Mutating a minibinder against a TY-Chap domain

The binder covers a surface built largely from loops, where prolines, a tryptophan and several aspartates lie beside parts of helices and strands. The target is a TY-Chap N-terminal domain-containing protein from Thermomonosporaceae, and the binder is an 86-residue miniprotein. All structures and binding effects here are inferred by computation rather than measured.

Target sequence: MEWETFAAELADDLADLPAGALLVISEREEGGRFTQFAQEDDALLAYLCDNTFLQPEDHASPEARRLIEAAGWNAPDPRRGRDDWWYRLPWPSPSADYRRLTGMIVTAFRDGYGIPSPEGWTYRAWNEREGNAPLTLPSLDLHQVPLR

Starting binder: NEILRRQVETLQQQGGEYTVEDVRRHKKWGEDSGVFDPDDPEDRELYVDIFAAALGNVDPEDREAVLEILEEEYREAVFERFLENQ

Modelled complex:
Amino acid sequence: MEWETFAAELADDLADLPAGALLVISEREEGGRFTQFAQEDDALLAYLCDNTFLQPEDHASPEARRLIEAAGWNAPDPRRGRDDWWYRLPWPSPSADYRRLTGMIVTAFRDGYGIPSPEGWTYRAWNEREGNAPLTLPSLDLHQVPLR
Amino acid sequence: NEILRRQVETLQQQGGEYTVEDVRRHKKWGEDSGVFDPDDPEDRELYVDIFAAALGNVDPEDREAVLEILEEEYREAVFERFLENQ
Repeated sequence: MEWETFAAELADDLADLPAGALLVISEREEGGRFTQFAQEDDALLAYLCDNTFLQPEDHASPEARRLIEAAGWNAPDPRRGRDDWWYRLPWPSPSADYRRLTGMIVTAFRDGYGIPSPEGWTYRAWNEREGNAPLTLPSLDLHQVPLR
Repeated sequence: NEILRRQVETLQQQGGEYTVEDVRRHKKWGEDSGVFDPDDPEDRELYVDIFAAALGNVDPEDREAVLEILEEEYREAVFERFLENQ
């Protein structure tokens, strides 16, 4: 899978997330670079890893961090317990805004972190309002891992 | 209903890039989420406000298709509200 296909498929799935949905997409289940989403009633909250929980070899350089910020991400705020880049997309939003968001994600991973493709990446998704029932994304062609 | 009011505000501030499918997705979400109470008169008024604002965000040639997505009982009110907002 190429990053461009990842962006298109993810944008379609993000636009359809039910309220209460949580989604984690990662390079590996532990210690990997990652992006996360929470669908609230009036916004999609998006998060993208910064260096705090990454091994040194996976860190974004200062130049990469500037590129991530320039792509549109709000900077981490450790004083408020936010160790990750973040972005709030109001709900509802047009499909073009979801594509812009997944474009920001690709910029961060491909161009910032230097990751050539999402090959081998996995996701987990569930709905916290439905007893953490697992969700399967209909468009994103990544391996789904179980919550347990 | 603070959530529906925020949706009206979001749509009123947007630059008009909604497709017919975006509107269908929004309507389905409201039905599935439980945020909209069809028995609450205030929620019904906000529904009309929401979809009137959505009509302002789609291309003019798509407006009839959008109205056809809506429950028949709301179509006239939504279109009249859209005209008032112009």

Each mutant adds one binder mutation to the best design so far.

Mutant 1. Is aspartate 22 to methionine a favourable change for binding the target? Result: No, it is predicted to be very unfavourable. In the binder's second helix, Asp22 rests against target Pro94 and Ser95, hydrogen bonding to both the backbone and side chain of that serine. Methionine lacks the oxygens for these bonds, which may explain why no reliable binding position emerges.

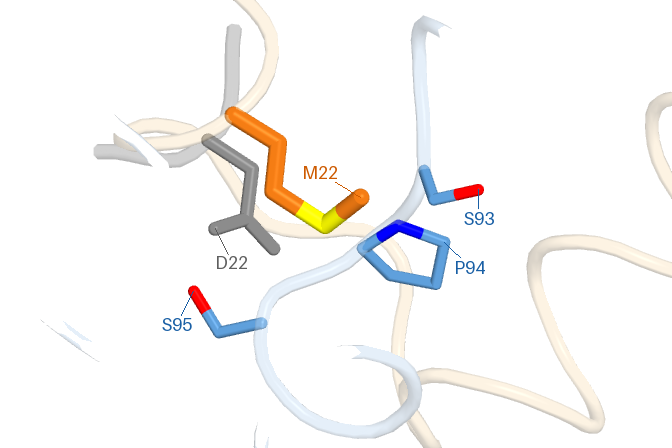
Aspartate 22 (gray) to methionine (orange), overlaid on the earlier pose, with target Ser93, Pro94 and Ser95 in blue. Throughout, dashed lines are the polar contacts of just the one model drawn; some don't hold up in repeat predictions, and the text doesn't count them.

Mutant 2. Would arginine 6 to tryptophan strengthen the binder's grip? Result: No, it weakens the predicted grip. Arg6, in the binder's first helix, forms a salt bridge with target Asp42. An uncharged ring cannot replace that pairing, a likely cause of the loss, although the mutant's placement is uncertain.

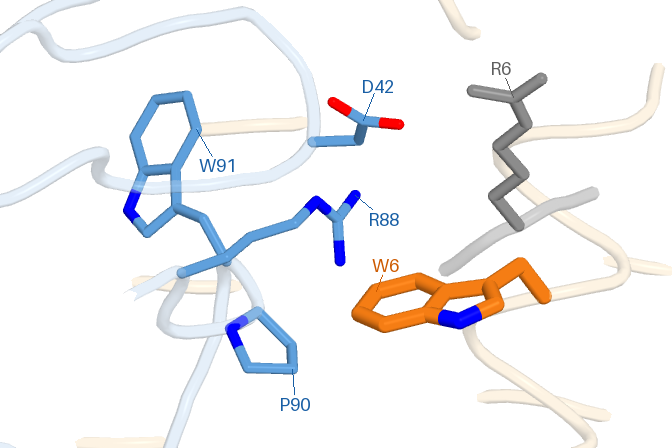
Arginine 6 to tryptophan, with target Asp42, Arg88, Pro90 and Trp91.

Mutant 3. After tyrosine 18 to threonine, how well does this binder bind? Result: About as well as before, by prediction. The binder's loop residue Tyr18 hydrogen bonds to the backbone of target Pro92 and Ser93 and lies against Ser93 and Pro94. Threonine makes no lasting contact, but binder Val35 now meets target Asp41, perhaps compensating. Tyr18 stays.

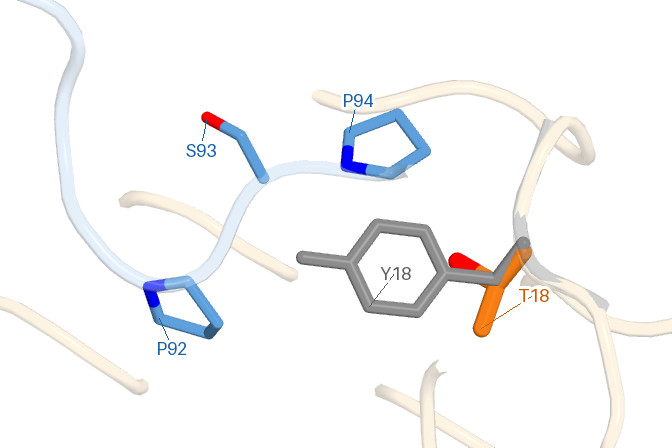
Tyrosine 18 to threonine, with target Pro92, Ser93 and Pro94.

Mutant 4. With a budget only for improvements, does aspartate 22 to glutamate qualify? Result: It doesn't; predicted binding falls steeply. Glutamate keeps the negative charge but is one carbon longer, and the mutant has no dependable fit. The hydrogen bonds to target Ser95 seem to need aspartate's short reach.

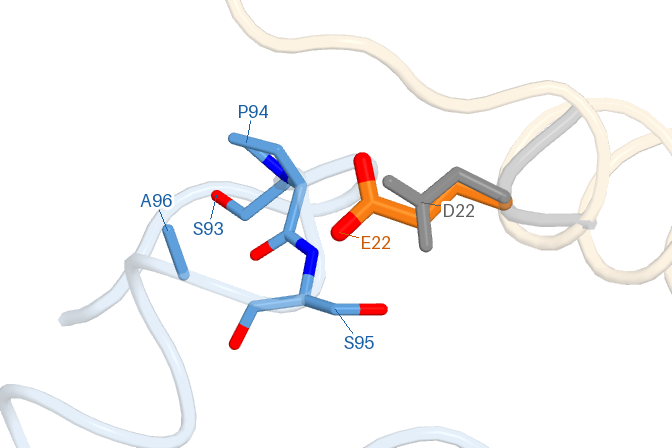
Aspartate 22 to glutamate, overlaid on the earlier pose, with target Ser93 through Ala96.

Mutant 5. Could aspartate 22 to glutamine be a favourable change? Result: No, it is computed to be strongly unfavourable. Glutamine can hydrogen bond, but it is longer than aspartate and uncharged, and no convincing complex forms. Polarity alone appears insufficient beside target Ser95.

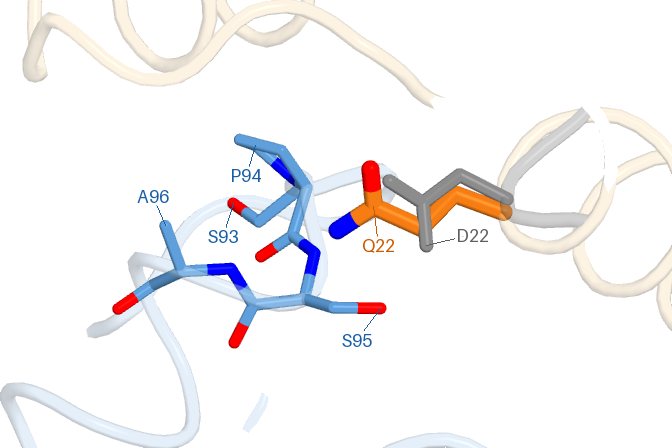
Aspartate 22 to glutamine, overlaid on the earlier pose, with target Ser93 through Ala96.

Mutant 6. Would arginine 25 to glutamate tighten the hold on the target? Result: No, the modelled hold is far weaker. From the binder's second helix, Arg25 touches target Ala15, forms a salt bridge with Asp16 and hydrogen bonds to Ser95. The mutant cannot be placed with confidence, plausibly because glutamate turns attraction to Asp16 into repulsion.

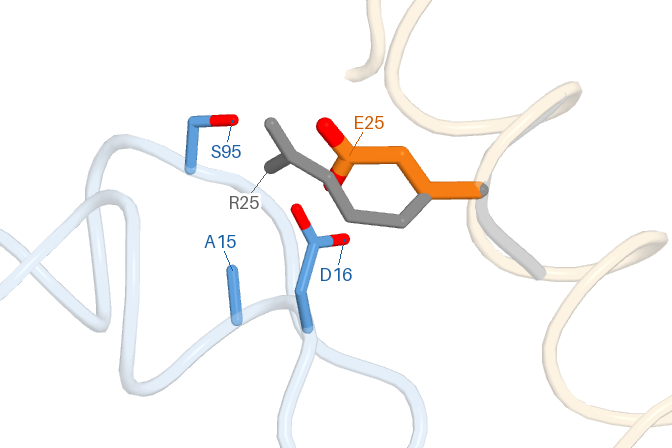
Arginine 25 to glutamate, overlaid on the earlier pose, with target Ala15, Asp16 and Ser95.

Mutant 7. How well does the binder bind after leucine 11 to arginine? Result: Much less well, according to the prediction. Leu11, in the binder's first helix, makes a nonpolar contact with target Pro92. Arginine's contacts are unresolved, but a charged group would probably be costly to bury against a proline ring.

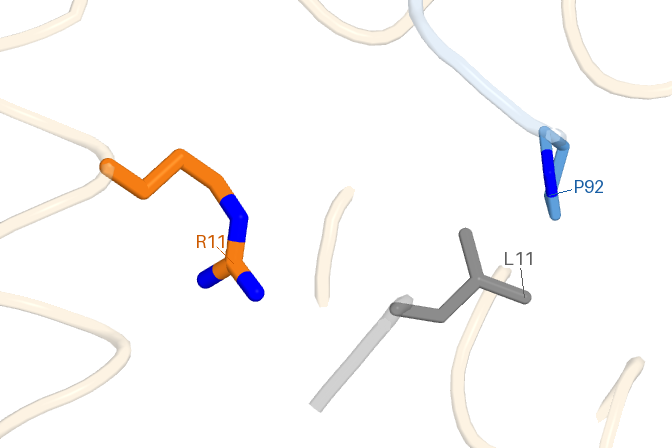
Leucine 11 to arginine, overlaid on the earlier pose, with target Pro92.

Mutant 8. If only improvements are worth paying for, does threonine 10 to methionine qualify? Result: It doesn't; computed binding goes down. Thr10, in the binder's first helix, only grazes target Pro90 and Pro92, and the longer methionine leaves the binding position in doubt. These faint contacts do not explain the loss.

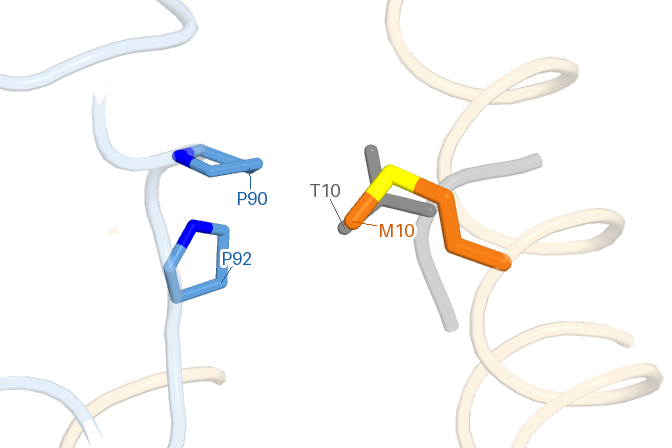
Threonine 10 to methionine, with target Pro90 and Pro92.

Mutant 9. Is tryptophan 29 to phenylalanine a favourable change? Result: Yes, it is predicted to be favourable. Trp29, in the binder's second helix, sits against target Ala19, Asp41 and Trp91. Phenylalanine keeps these neighbours and adds Pro18 and Gln39, suggesting that the smaller ring fits more snugly. Elsewhere, binder Gln7 gains a hydrogen bond to the backbone of target Asp41, which binder Val35 also touches. Phe29 is carried forward.

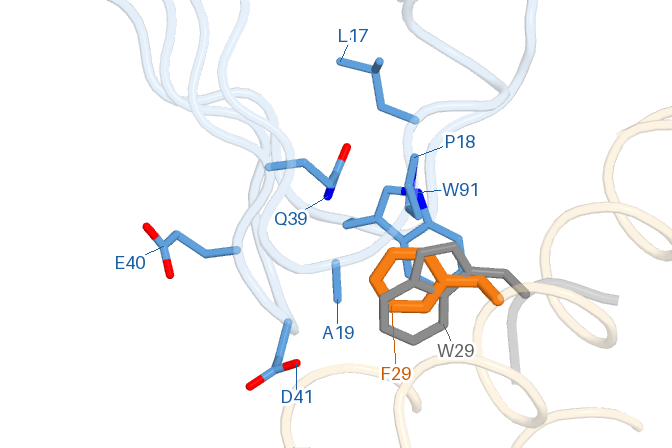
Tryptophan 29 to phenylalanine, with target residues including Pro18, Ala19, Gln39, Asp41 and Trp91.

Mutant 10. Would arginine 25 to tyrosine strengthen the grip? Result: No, the expected grip weakens greatly. Binder Arg25 lies along target Ala15 and Asp16, with its salt bridge and its bond to Ser95 intact. Tyrosine yields no trustworthy arrangement. As with glutamate, the missing positive charge is a likely reason.

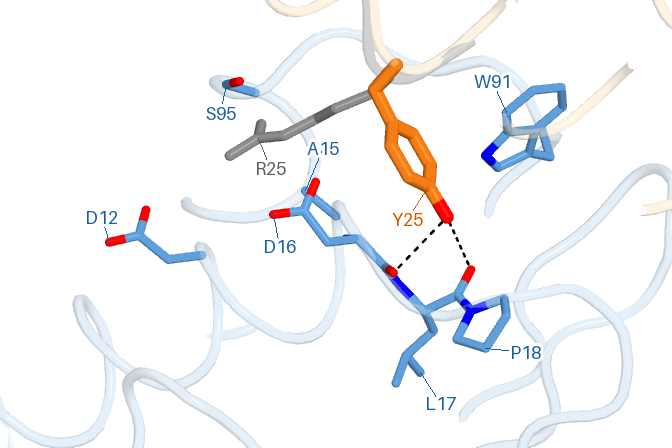
Arginine 25 to tyrosine, with target residues including Ala15, Asp16, Trp91 and Ser95.

Mutant 11. After glutamine 7 to tyrosine, how well does this binder bind? Result: Far better than before, by prediction. Gln7, in the binder's first helix, bonds to the backbone of target Asp41 and touches Pro92. Tyrosine preserves both interactions and also presses against Asp41, Asp42 and Trp91. Its broad ring probably covers surface that glutamine leaves open. Tyr7 joins Phe29 in the best design so far.

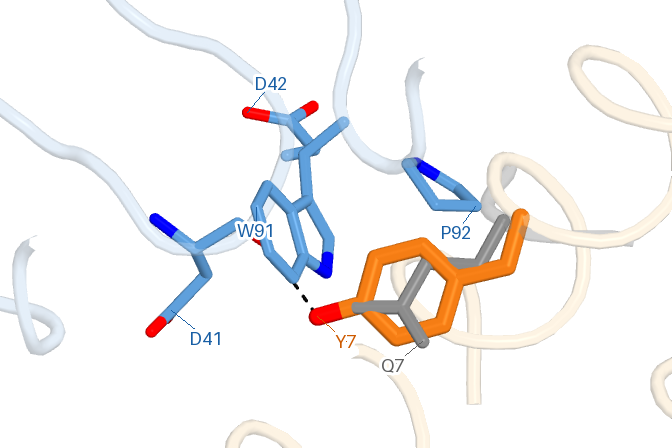
Glutamine 7 to tyrosine, with target Asp41, Asp42, Trp91 and Pro92.

Mutant 12. Does tyrosine 7 to serine earn a place in a budget reserved for improvements? Result: It doesn't; modelled binding drops sharply. Serine only brushes target Trp91 and Pro92 and loses the hydrogen bond to Asp41. It retains a hydroxyl, but apparently on too short a side chain to span the gap.

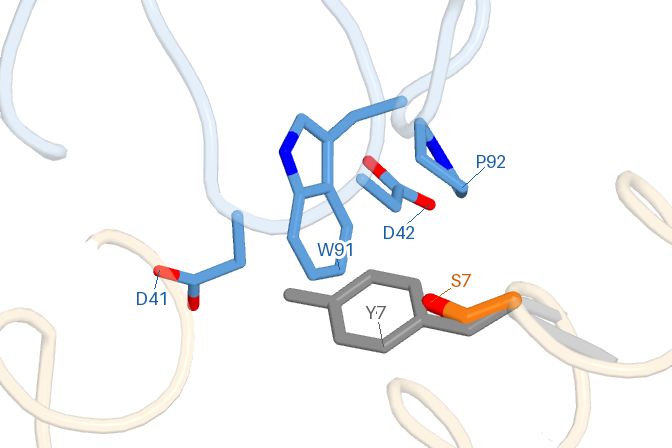
Tyrosine 7 to serine, with target Asp41, Asp42, Trp91 and Pro92.

Mutant 13. Is aspartate 22 to valine favourable for binding? Result: No, it is predicted to be highly unfavourable. The binder adopts a different pose, with Val22 against target Gly81 instead of Pro94 and Ser95. Valine's side chain cannot hydrogen bond, which supports the idea that Asp22 helps fix the binder's position.

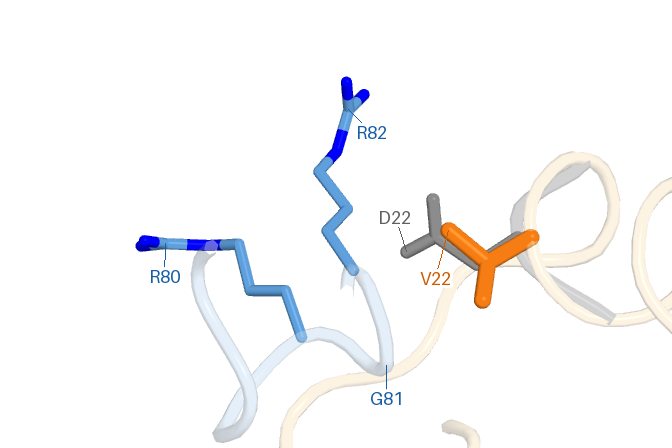
Aspartate 22 to valine, with the old binder overlaid on the new pose beside target Arg80, Gly81 and Arg82.

Mutant 14. With Tyr7 and Phe29 in the binder, would arginine 25 to glutamate strengthen the grip? Result: No, the computed grip is again far weaker. No reliable placement is found once the partner of target Asp16 turns negative. The gains elsewhere apparently cannot offset this charge reversal.

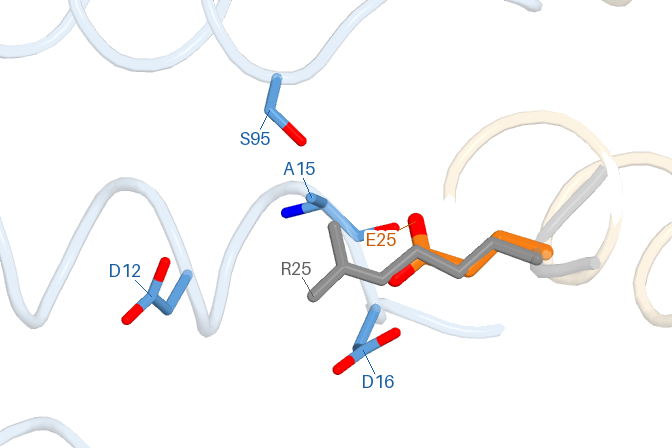
Arginine 25 to glutamate, overlaid on the earlier pose, with target Asp12, Ala15, Asp16 and Ser95.

Mutant 15. How well does the binder bind after histidine 26 to isoleucine? Result: It is expected to bind better. Both side chains reach from the binder's second helix to target Pro92, so the contacts alone do not explain the gain. A fully nonpolar group may suit the proline ring better. Ile26 is carried forward.

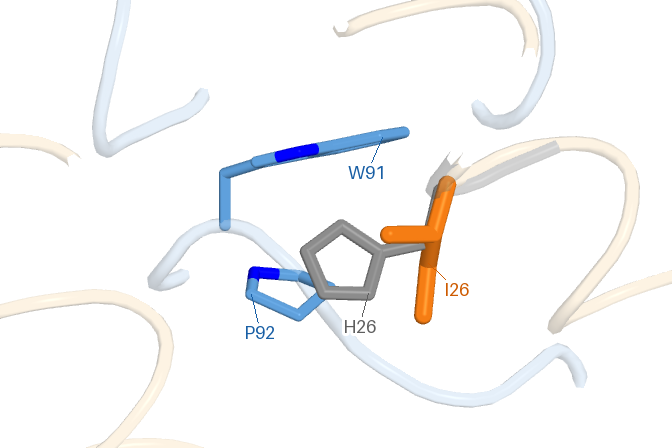
Histidine 26 to isoleucine, with target Trp91 and Pro92.

Mutant 16. If the budget covers only improvements, does isoleucine 26 to leucine qualify? Result: It doesn't; predicted binding is about flat. Leucine also rests on target Pro92, suggesting that nonpolar character matters more here than where the side chain branches. Ile26 stays.

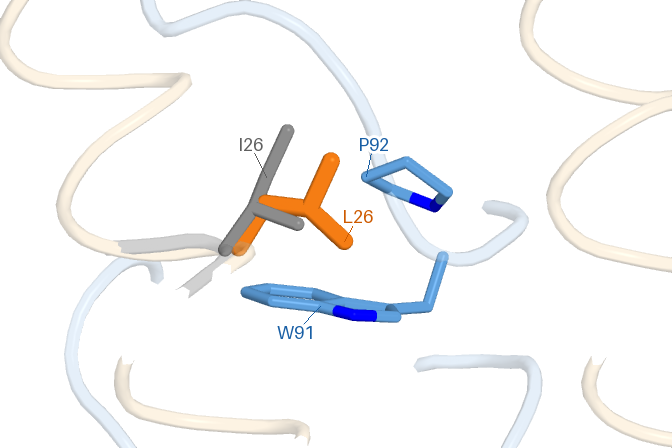
Isoleucine 26 to leucine, with target Trp91 and Pro92.

Mutant 17. Is tyrosine 7 to histidine a favourable change? Result: It is predicted to be roughly neutral, neither favourable nor harmful. Histidine keeps the bond to the backbone of target Asp41 and the contacts with Trp91 and Pro92, but no longer packs against Asp41 and Asp42. Binder Tyr18 regains a bond to the backbone of target Ser93. A smaller ring that can hydrogen bond may therefore suffice. Tyr7 stays.

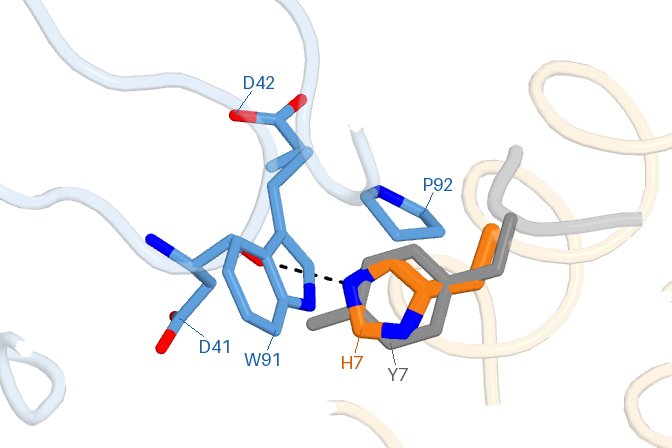
Tyrosine 7 to histidine, with target Asp41, Asp42, Trp91 and Pro92.

The best design overall is mutant 15, which combines glutamine 7 to tyrosine, histidine 26 to isoleucine and tryptophan 29 to phenylalanine. It is predicted to bind far better than the starting design, with a confidently modelled interface.

Final binder: NEILRRYVETLQQQGGEYTVEDVRRIKKFGEDSGVFDPDDPEDRELYVDIFAAALGNVDPEDREAVLEILEEEYREAVFERFLENQ

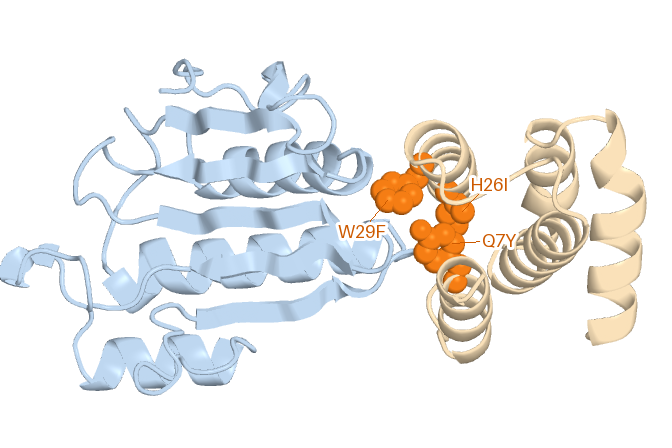
The final complex, with the target pale blue, the binder pale orange and side chains that differ from the start as orange spheres.

The predictions favour two charged anchors on the binder: Asp22, hydrogen bonded to target Ser95, and Arg25, paired with target Asp16. Binder Arg6 adds a salt bridge to target Asp42. Around target Trp91 and Pro92, they favour a hydrogen-bonding ring at binder position 7 (tyrosine or histidine), leucine at 11, isoleucine or leucine at 26, and phenylalanine over tryptophan at 29. Position 18 tolerates threonine despite the loss of tyrosine's contacts. The changes to avoid, on these predictions, are a longer or nonpolar side chain at 22, loss of the positive charge at 6 or 25, arginine at 11, methionine at 10 and serine at 7.